# Fitting a minibinder to a bacterial globin

How can a small protein grip a surface that is both oily and positively charged? This site on a bacterial globin combines helices bearing aromatic and aliphatic side chains with a loop rich in lysine and arginine. A partner has to cover the nonpolar patches while accommodating the charges beside them.

Target sequence: MTKEHVSDMVMDLYQKFPEVKTYFNFVFNPNEHKLMEQARLKVANEYFPLKRKRPKARRSVAQNYIKHFKNLGVKEELICEFMWYNLGLMHTFLEAKPQGLAFFKSFLSSYKQALQFVNYHQLLPLYKAPIIEIYEASKNWPNAYDFEQSLSLIDDI

Starting binder, 65 residues: QKKKPSDDDDDDDDDLLAGFTPEELELYRQAIANDDDAYGPYANFEWGPDNRELQRAALRYAFRR

This is the structural model for those sequences.
């Protein structure tokens, strides 16, 4: 059996079986796990810093990471996990400190991004709970209607 | 030796770092090493002592992956 034959068989398994793809992506791309951990720490520090009292709370930090992950070809499951982690931080931030309409619009933009991503990549069953959690909370927010309308971005709610 | 603490500043920061391992704190320090001085439009306040557990919880979740 040649290296070419083994390589072809590995690529076939990789493309055919999602569990094989997940395992090989982790084993052969350990930098993705490290990259994602660093991104989570960086975004957590935006809203809940340990070494200062004032949050920076910049939506662009998470957005730049998402753009970077897409450009690098990071696995969509990991990008989606990061999107929903960031939404959880934003939601916790909002609950701990009341915000004006501009924040709710920013939150809506991130929510819509995550909805489009989860629908396009067929990840919806994994995220129904956090989708519903934010939607239910949004009923008390100044832009509740926009959150309700954003659910049209997913096929099966 | 630690800087002589004030009741409002240094003790609160030391409490926030408590319960994290040295490895976790090093990873955190590395992740924020190139942080800049820019602030977003929603950052017009400071977290007080009542929010310290929330700050720790958010960061602990970042390490659970």
């Amino acid at each position: 059996m040649t290296k070419e034959h083994v390589s072809d068989m590995v690529m076939d398994l990789y493309q055919k079986f999602p569990e094989v793809k997940t395992y090989f992506n982790f084993v052969f791309n350990p930098n993705e796990h490290k990259l994602m951990e660093q991104a989570r720490l960086k975004v957590a520090n935006e809203y809940f810093p340990l070494k200062r009292k004032r949050p920076k709370a910049r939506r662009s930090v998470a957005q730049n990471y998402i753009k970077h992950f897409k450009n690098l070809g990071v696995k969509e499951e990991l990008i989606c996990e990061f999107m929903w982690y960031n939404l959880g931080l934003m939601h916790t931030f909002l609950e701990a400190k009341p915000q004006g309409l501009a924040f709710f619009k920013s939150f809506l933009s991130s929510y819509k991004q995550a909805l489009q991503f989860v629908n396009y990549h067929q990840l919806l069953p994994l995220y129904k709970a956090p989708i519903i959690e934010i939607y239910e909370a949004s009923k008390n927010w100044p832009n509740a209607y926009d959150f309700e309308q954003s659910l049209s971005l997913i096929d099966d709610i | 030796q630690k800087k002589k603490p004030s009741d409002d500043d240094d003790d609160d920061d030391d409490d926030l770092l408590a319960g994290f391992t040295p490895e976790e704190l090093e990873l955190y320090r590395q992740a924020i090493a190139n942080d800049d001085d820019a602030y977003g439009p929603y950052a017009n306040f400071e977290w007080g002592p009542d929010n310290r557990e929330l700050q720790r919880a958010a960061l602990r979740y970042a390490f659970r992956r």

All structures and binding effects described here are computed, and none is measured. Each variant makes one swap in the best design so far and is compared with that design.

## A31E

The binder's A31, in helix 2, rests against the target's L41. Can glutamate take its place?

Predicted affinity decreases, and the swap is dropped. The variant has no reliable modelled pose, so its contacts are unknown. A longer, charged side chain probably sits poorly against leucine.

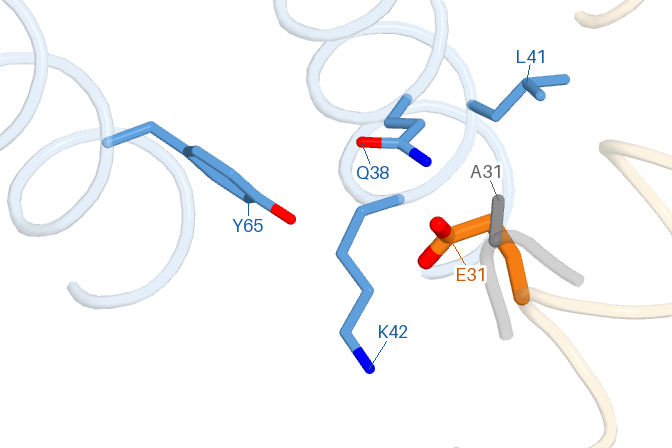
A31E near the target's Q38, L41 and K42, with the old side chain gray, the new one orange and target residues blue. In every panel, a dashed line is a polar contact in that particular model; the text counts only contacts that most of the models share.

## F45L

In a binder loop, F45 lies against the target's P55, F93 and K97. What happens with leucine, which is also nonpolar?

The variant falls far behind in the prediction, with no dependable pose, so F45 stays. Oiliness alone seems insufficient: a branched side chain may fail to reproduce the fit of a flat ring.

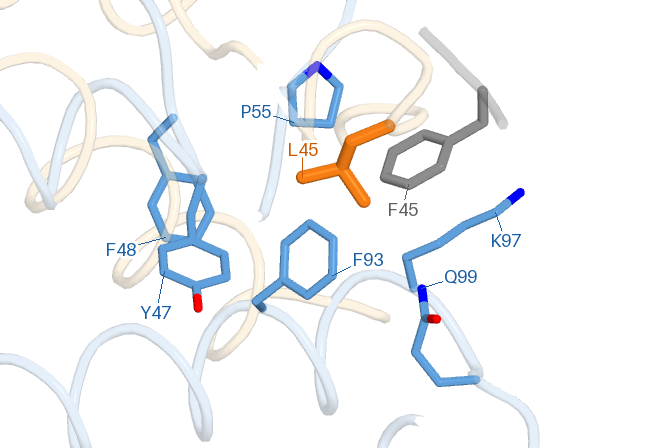
F45L, overlaid on the earlier pose, near the target's P55, F93 and K97.

## L59A

L59, in the binder's helix 3, touches the target's L50. How does the shorter alanine fare?

It is predicted to bind much more weakly, and no convincing pose emerges. Alanine probably cannot reach far enough to cover the target's leucine. L59 is retained.

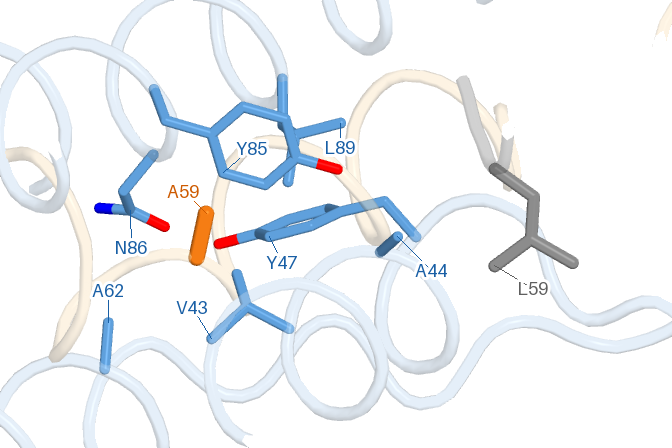
L59A, overlaid on the earlier pose, with target residues including A44, Y47 and Y85.

## F20L

The binder's loop residue F20 only grazes the target's L50. What does leucine do here?

The variant comes out behind in the prediction and is set aside. Its pose is uncertain, and so faint an original contact explains little. The ring may help support the binder's own fold.

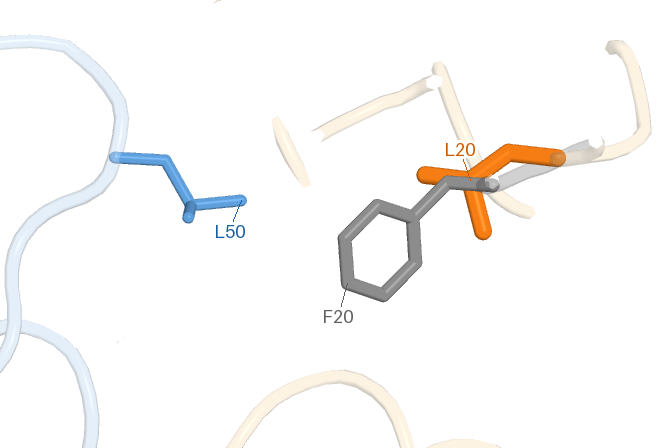
F20L, overlaid on the earlier pose, beside the target's L50.

## F45H

The binder's F45 meets the target's P55, F93 and K97. How does histidine compare?

Predicted affinity is essentially unchanged, and the design keeps F45. Histidine touches the same target residues. Since this more polar ring is tolerated and leucine is not, a flat aromatic shape appears to matter more than oiliness.

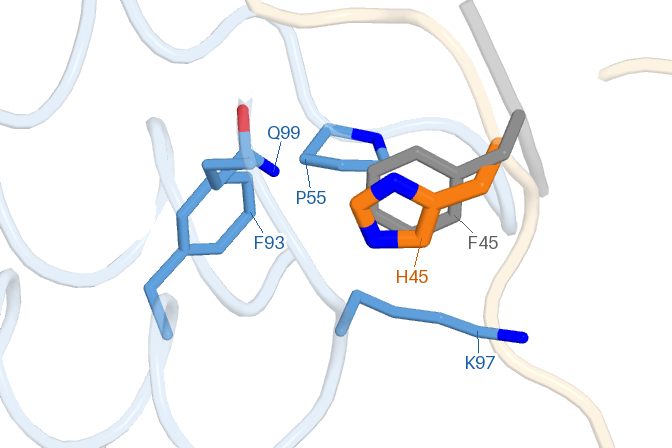
F45H with the target's P55, F93, K97 and Q99.

## Y61K

Y61, in the binder's helix 3, leans on the target's Y85. What follows from trading its ring for lysine?

The variant comes out ahead in the prediction and becomes the best design so far. K61 still lies against Y85, plausibly using its hydrocarbon stem while its charged tip stays in water. Elsewhere, the binder's E46 gains a salt bridge with the target's R54, and the binder's Y42 loses a hydrogen bond to the backbone of the target's A102. The benefit may therefore be partly indirect.

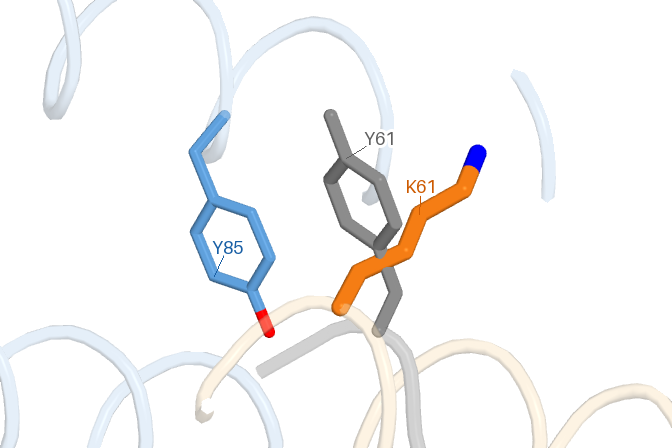
Y61K beside the target's Y85.

## A43I

The binder's loop residue A43 now nestles against the target's P55 and K56. What is the effect of a bulkier isoleucine?

Predicted affinity decreases, so alanine remains. I43 touches the target's K56, A57 and F93 and forms backbone hydrogen bonds with its R54 and P55. Amid other shifts, however, the binder's I32, Y39 and Y42 lose contact with the target's K51, R54 and A102, respectively. The added bulk may unsettle its neighbours.

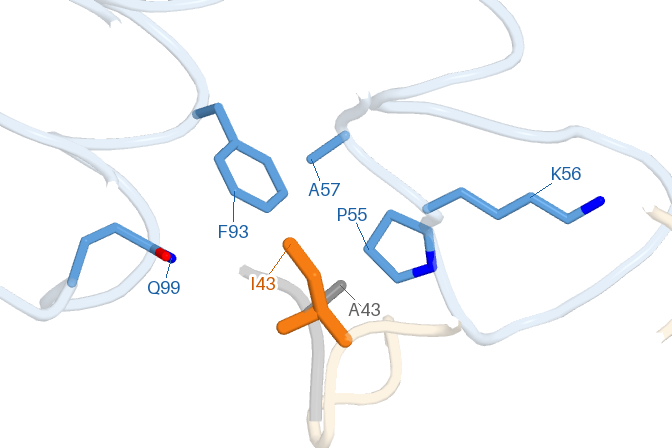
A43I among the target's P55, K56, A57 and F93.

## R64G

Near the binder's end, R64 just brushes the target's R40. What if glycine replaces it?

This variant is predicted to bind more tightly, and G64 is carried forward with K61. Glycine makes no lasting target contact, but removing a positive charge near R40 may relieve repulsion. Contacts also shift elsewhere: the binder's D35 and A38 engage the target's R58, while the binder's D36 loses its salt bridge with the target's K56.

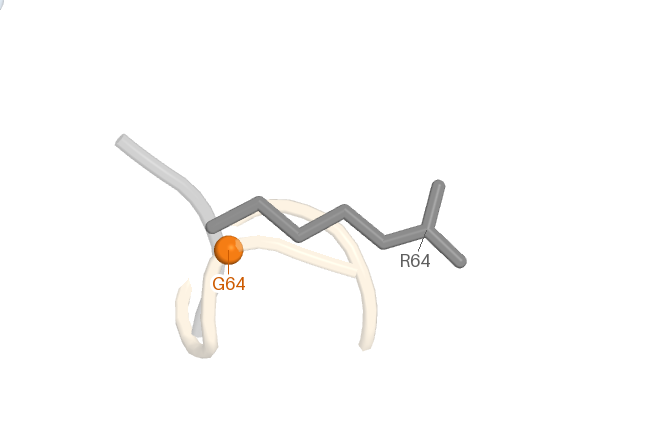
R64G, with no target residue close enough to be drawn.

## L16I

L16, in the binder's helix 1, sits against the target's L50. How does its isomer, isoleucine, perform?

It comes out behind in the prediction and is not kept. I16 still touches L50. The binder's D13 and D36 gain salt bridges, but its D35 loses those with the target's K42 and R58. The local contact does not explain the result, though branching next to the backbone may suit this helix less well.

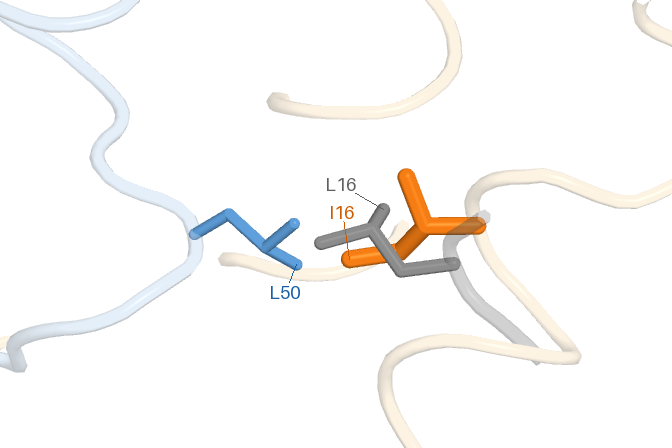
L16I beside the target's L50, with the old binder overlaid on the new pose.

## L59K

The binder's L59 covers part of the target's L50. Can lysine do that job?

Predicted affinity decreases sharply, no trustworthy pose is found, and leucine stays. Lysine has length but brings a charge to a nonpolar contact. Taken with the alanine result, this suggests that the position needs both bulk and nonpolar character.

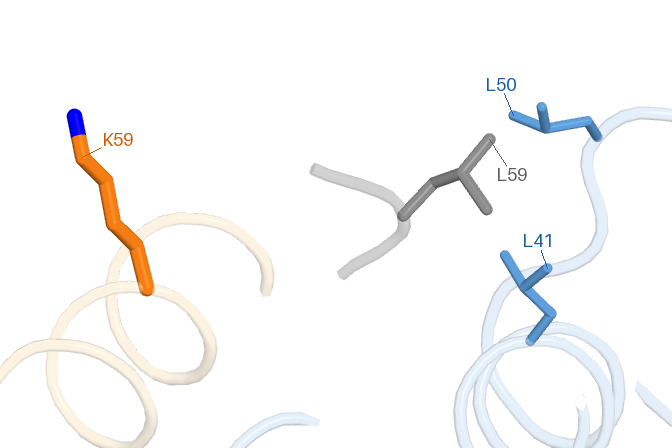
L59K, overlaid on the earlier pose, near the target's L41 and L50.

## K61F

The binder's K61 lies along the target's Y85. What happens with phenylalanine there?

The variant is predicted to bind far more weakly, so K61 remains. F61 also touches Y85, but among other changes the binder loses its links from D35, A38 and L54 to the target's K42, R58 and T92, respectively. Lysine outperforms both rings tried here, perhaps because a flexible, water-loving side chain suits this spot. Contact with Y85 alone does not separate them.

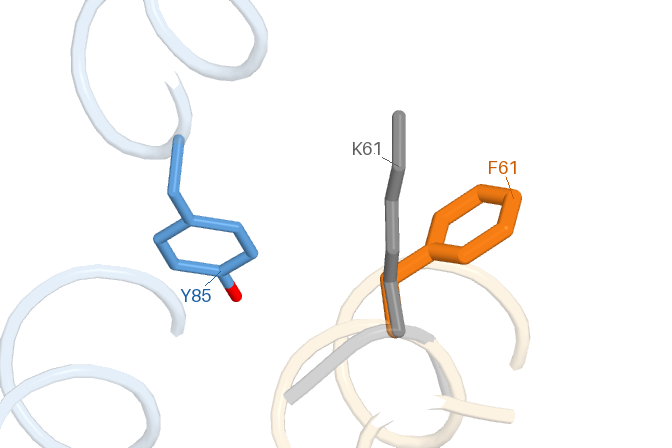
K61F beside the target's Y85.

## A58F

A58, in the binder's helix 3, touches the target's F48, and its backbone hydrogen-bonds to the target's Y85. What does a phenyl ring change?

The prediction puts this variant far behind, and the swap is discarded. F58 keeps those interactions and also presses on the target's Y85, G88, L89 and T92. Yet the binder's D35 loses salt bridges with the target's K42 and R58, and the binder's A38 also lets go of R58. The ring probably shifts the binder at the expense of these polar contacts.

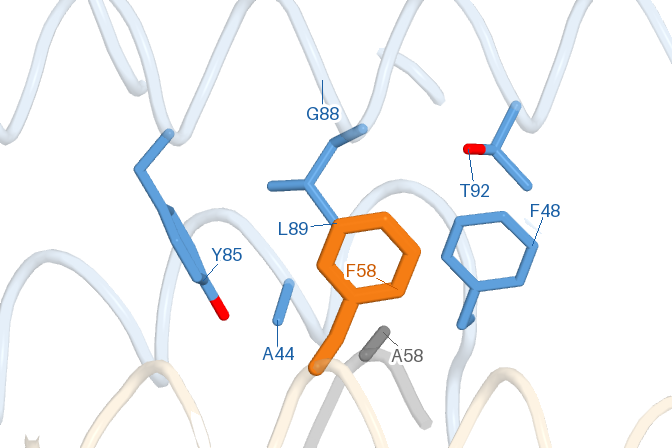
A58F among the target's F48, Y85, G88, L89 and T92.

## Q55R

Q55, also in the binder's helix 3, lies on the target's F48 and hydrogen-bonds to the backbone of its P49. How does arginine fare?

Predicted affinity increases, and R55 joins K61 and G64 in the best design so far. It preserves both interactions and adds a hydrogen bond to the backbone of the target's R52. Arginine's reach and hydrogen-bond donors probably let it find backbone oxygens, even in a positively charged loop.

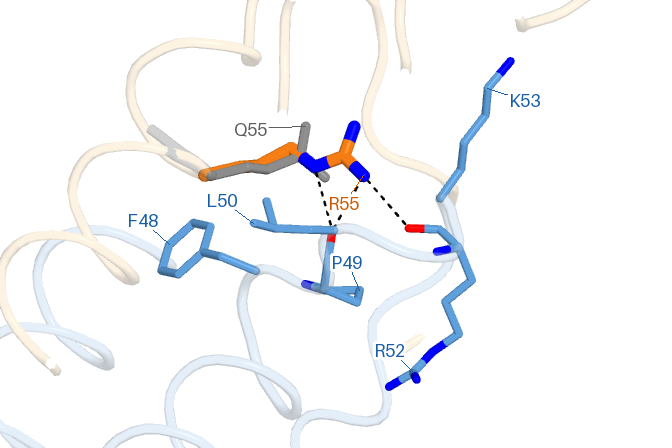
Q55R with the target's F48, P49, L50, R52 and K53.

## A38S

The backbone of the binder's loop residue A38 hydrogen-bonds to the target's R58. What does adding a hydroxyl do?

The variant comes out about level in the prediction, and A38 stays. Serine keeps the backbone bond and adds a side-chain bond to R58. That bond may merely replace ones both groups would otherwise make with water.

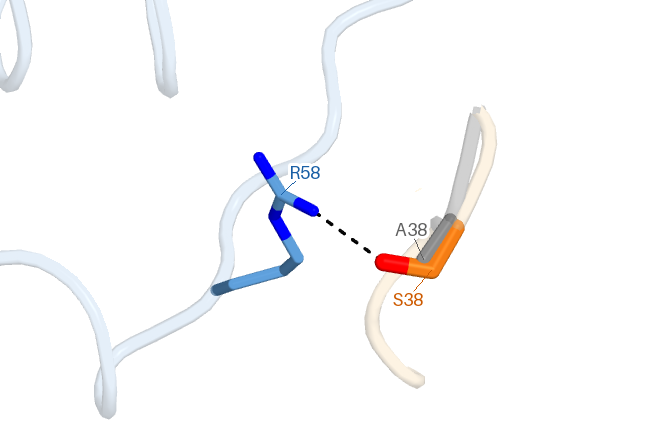
A38S beside the target's R58.

## D13M

D13, in the binder's helix 1, has no persistent contact with the target. What is the result of putting methionine there?

Predicted affinity decreases greatly, so aspartate is retained. M13 touches the target's K51, and the binder's Y42 and E46 gain contacts with the target's A57 and R54, respectively. These gains do not explain the drop. The lost negative charge may have attracted the basic loop from a distance.

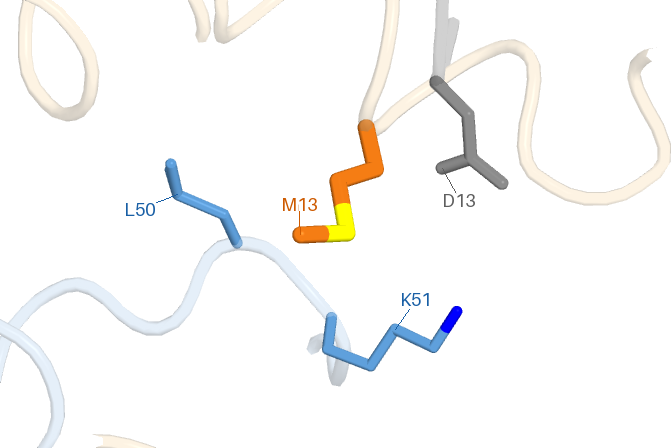
D13M near the target's L50 and K51.

## A62W

A62, in the binder's helix 3, fits against the target's R40 and L41, with a backbone hydrogen bond to R40. How is tryptophan received?

It is predicted to bind much more weakly and is not adopted. W62 instead touches the target's Y85, G88 and L89 and forms hydrogen bonds with its Y85 and T92. The binder's L16 leaves the target's L50, and the binder's D35 loses its bond to the target's N45. The ring seems too large for the original spot, forcing a rearrangement.

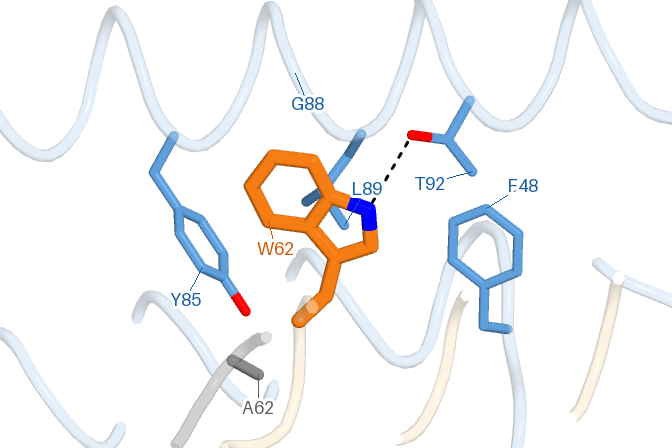
A62W near the target's Y85, G88, L89 and T92, with the old binder overlaid on the new pose.

## What this target wants from a binder

The best design overall carries Q55R, Y61K and R64G. It comes out far ahead of the start in the prediction, with a confidently modelled interface.

Final sequence: QKKKPSDDDDDDDDDLLAGFTPEELELYRQAIANDDDAYGPYANFEWGPDNRELRRAALRKAFGR

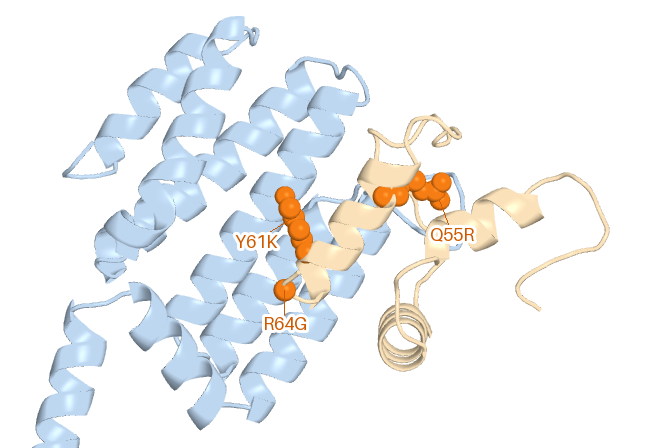
The final complex, with the target pale blue, the binder pale orange and side chains that differ from the start as orange spheres.

The predictions favor nonpolar cover for the target's L50, supplied by the binder's L16, L17, Y28 and L59, with leucine preferred over the alternatives tried at 16 and 59. They also favor a flat ring at binder position 45, against the target's P55 and F93. The binder's Y42 and W47 extend this aromatic patch in the model, though neither is varied.

Along the target's basic loop, the modelled interface relies on the binder's D35 and D36 for salt bridges and on backbone hydrogen bonds around them. Charge preferences are local: the predictions favor arginine at binder position 55, reaching the target's backbone, and lysine at 61, beside the target's Y85, but glycine over arginine at 64, near the target's R40.

They argue against replacing the small alanines at binder positions 31, 43, 58 and 62 with the larger residues tried, against an aromatic ring at 61, and against giving up D13 or F20 just because they make little contact. Extra contacts alone do not raise predicted affinity, and the favored side chains appear to be those that fit without displacing the rest of the interface.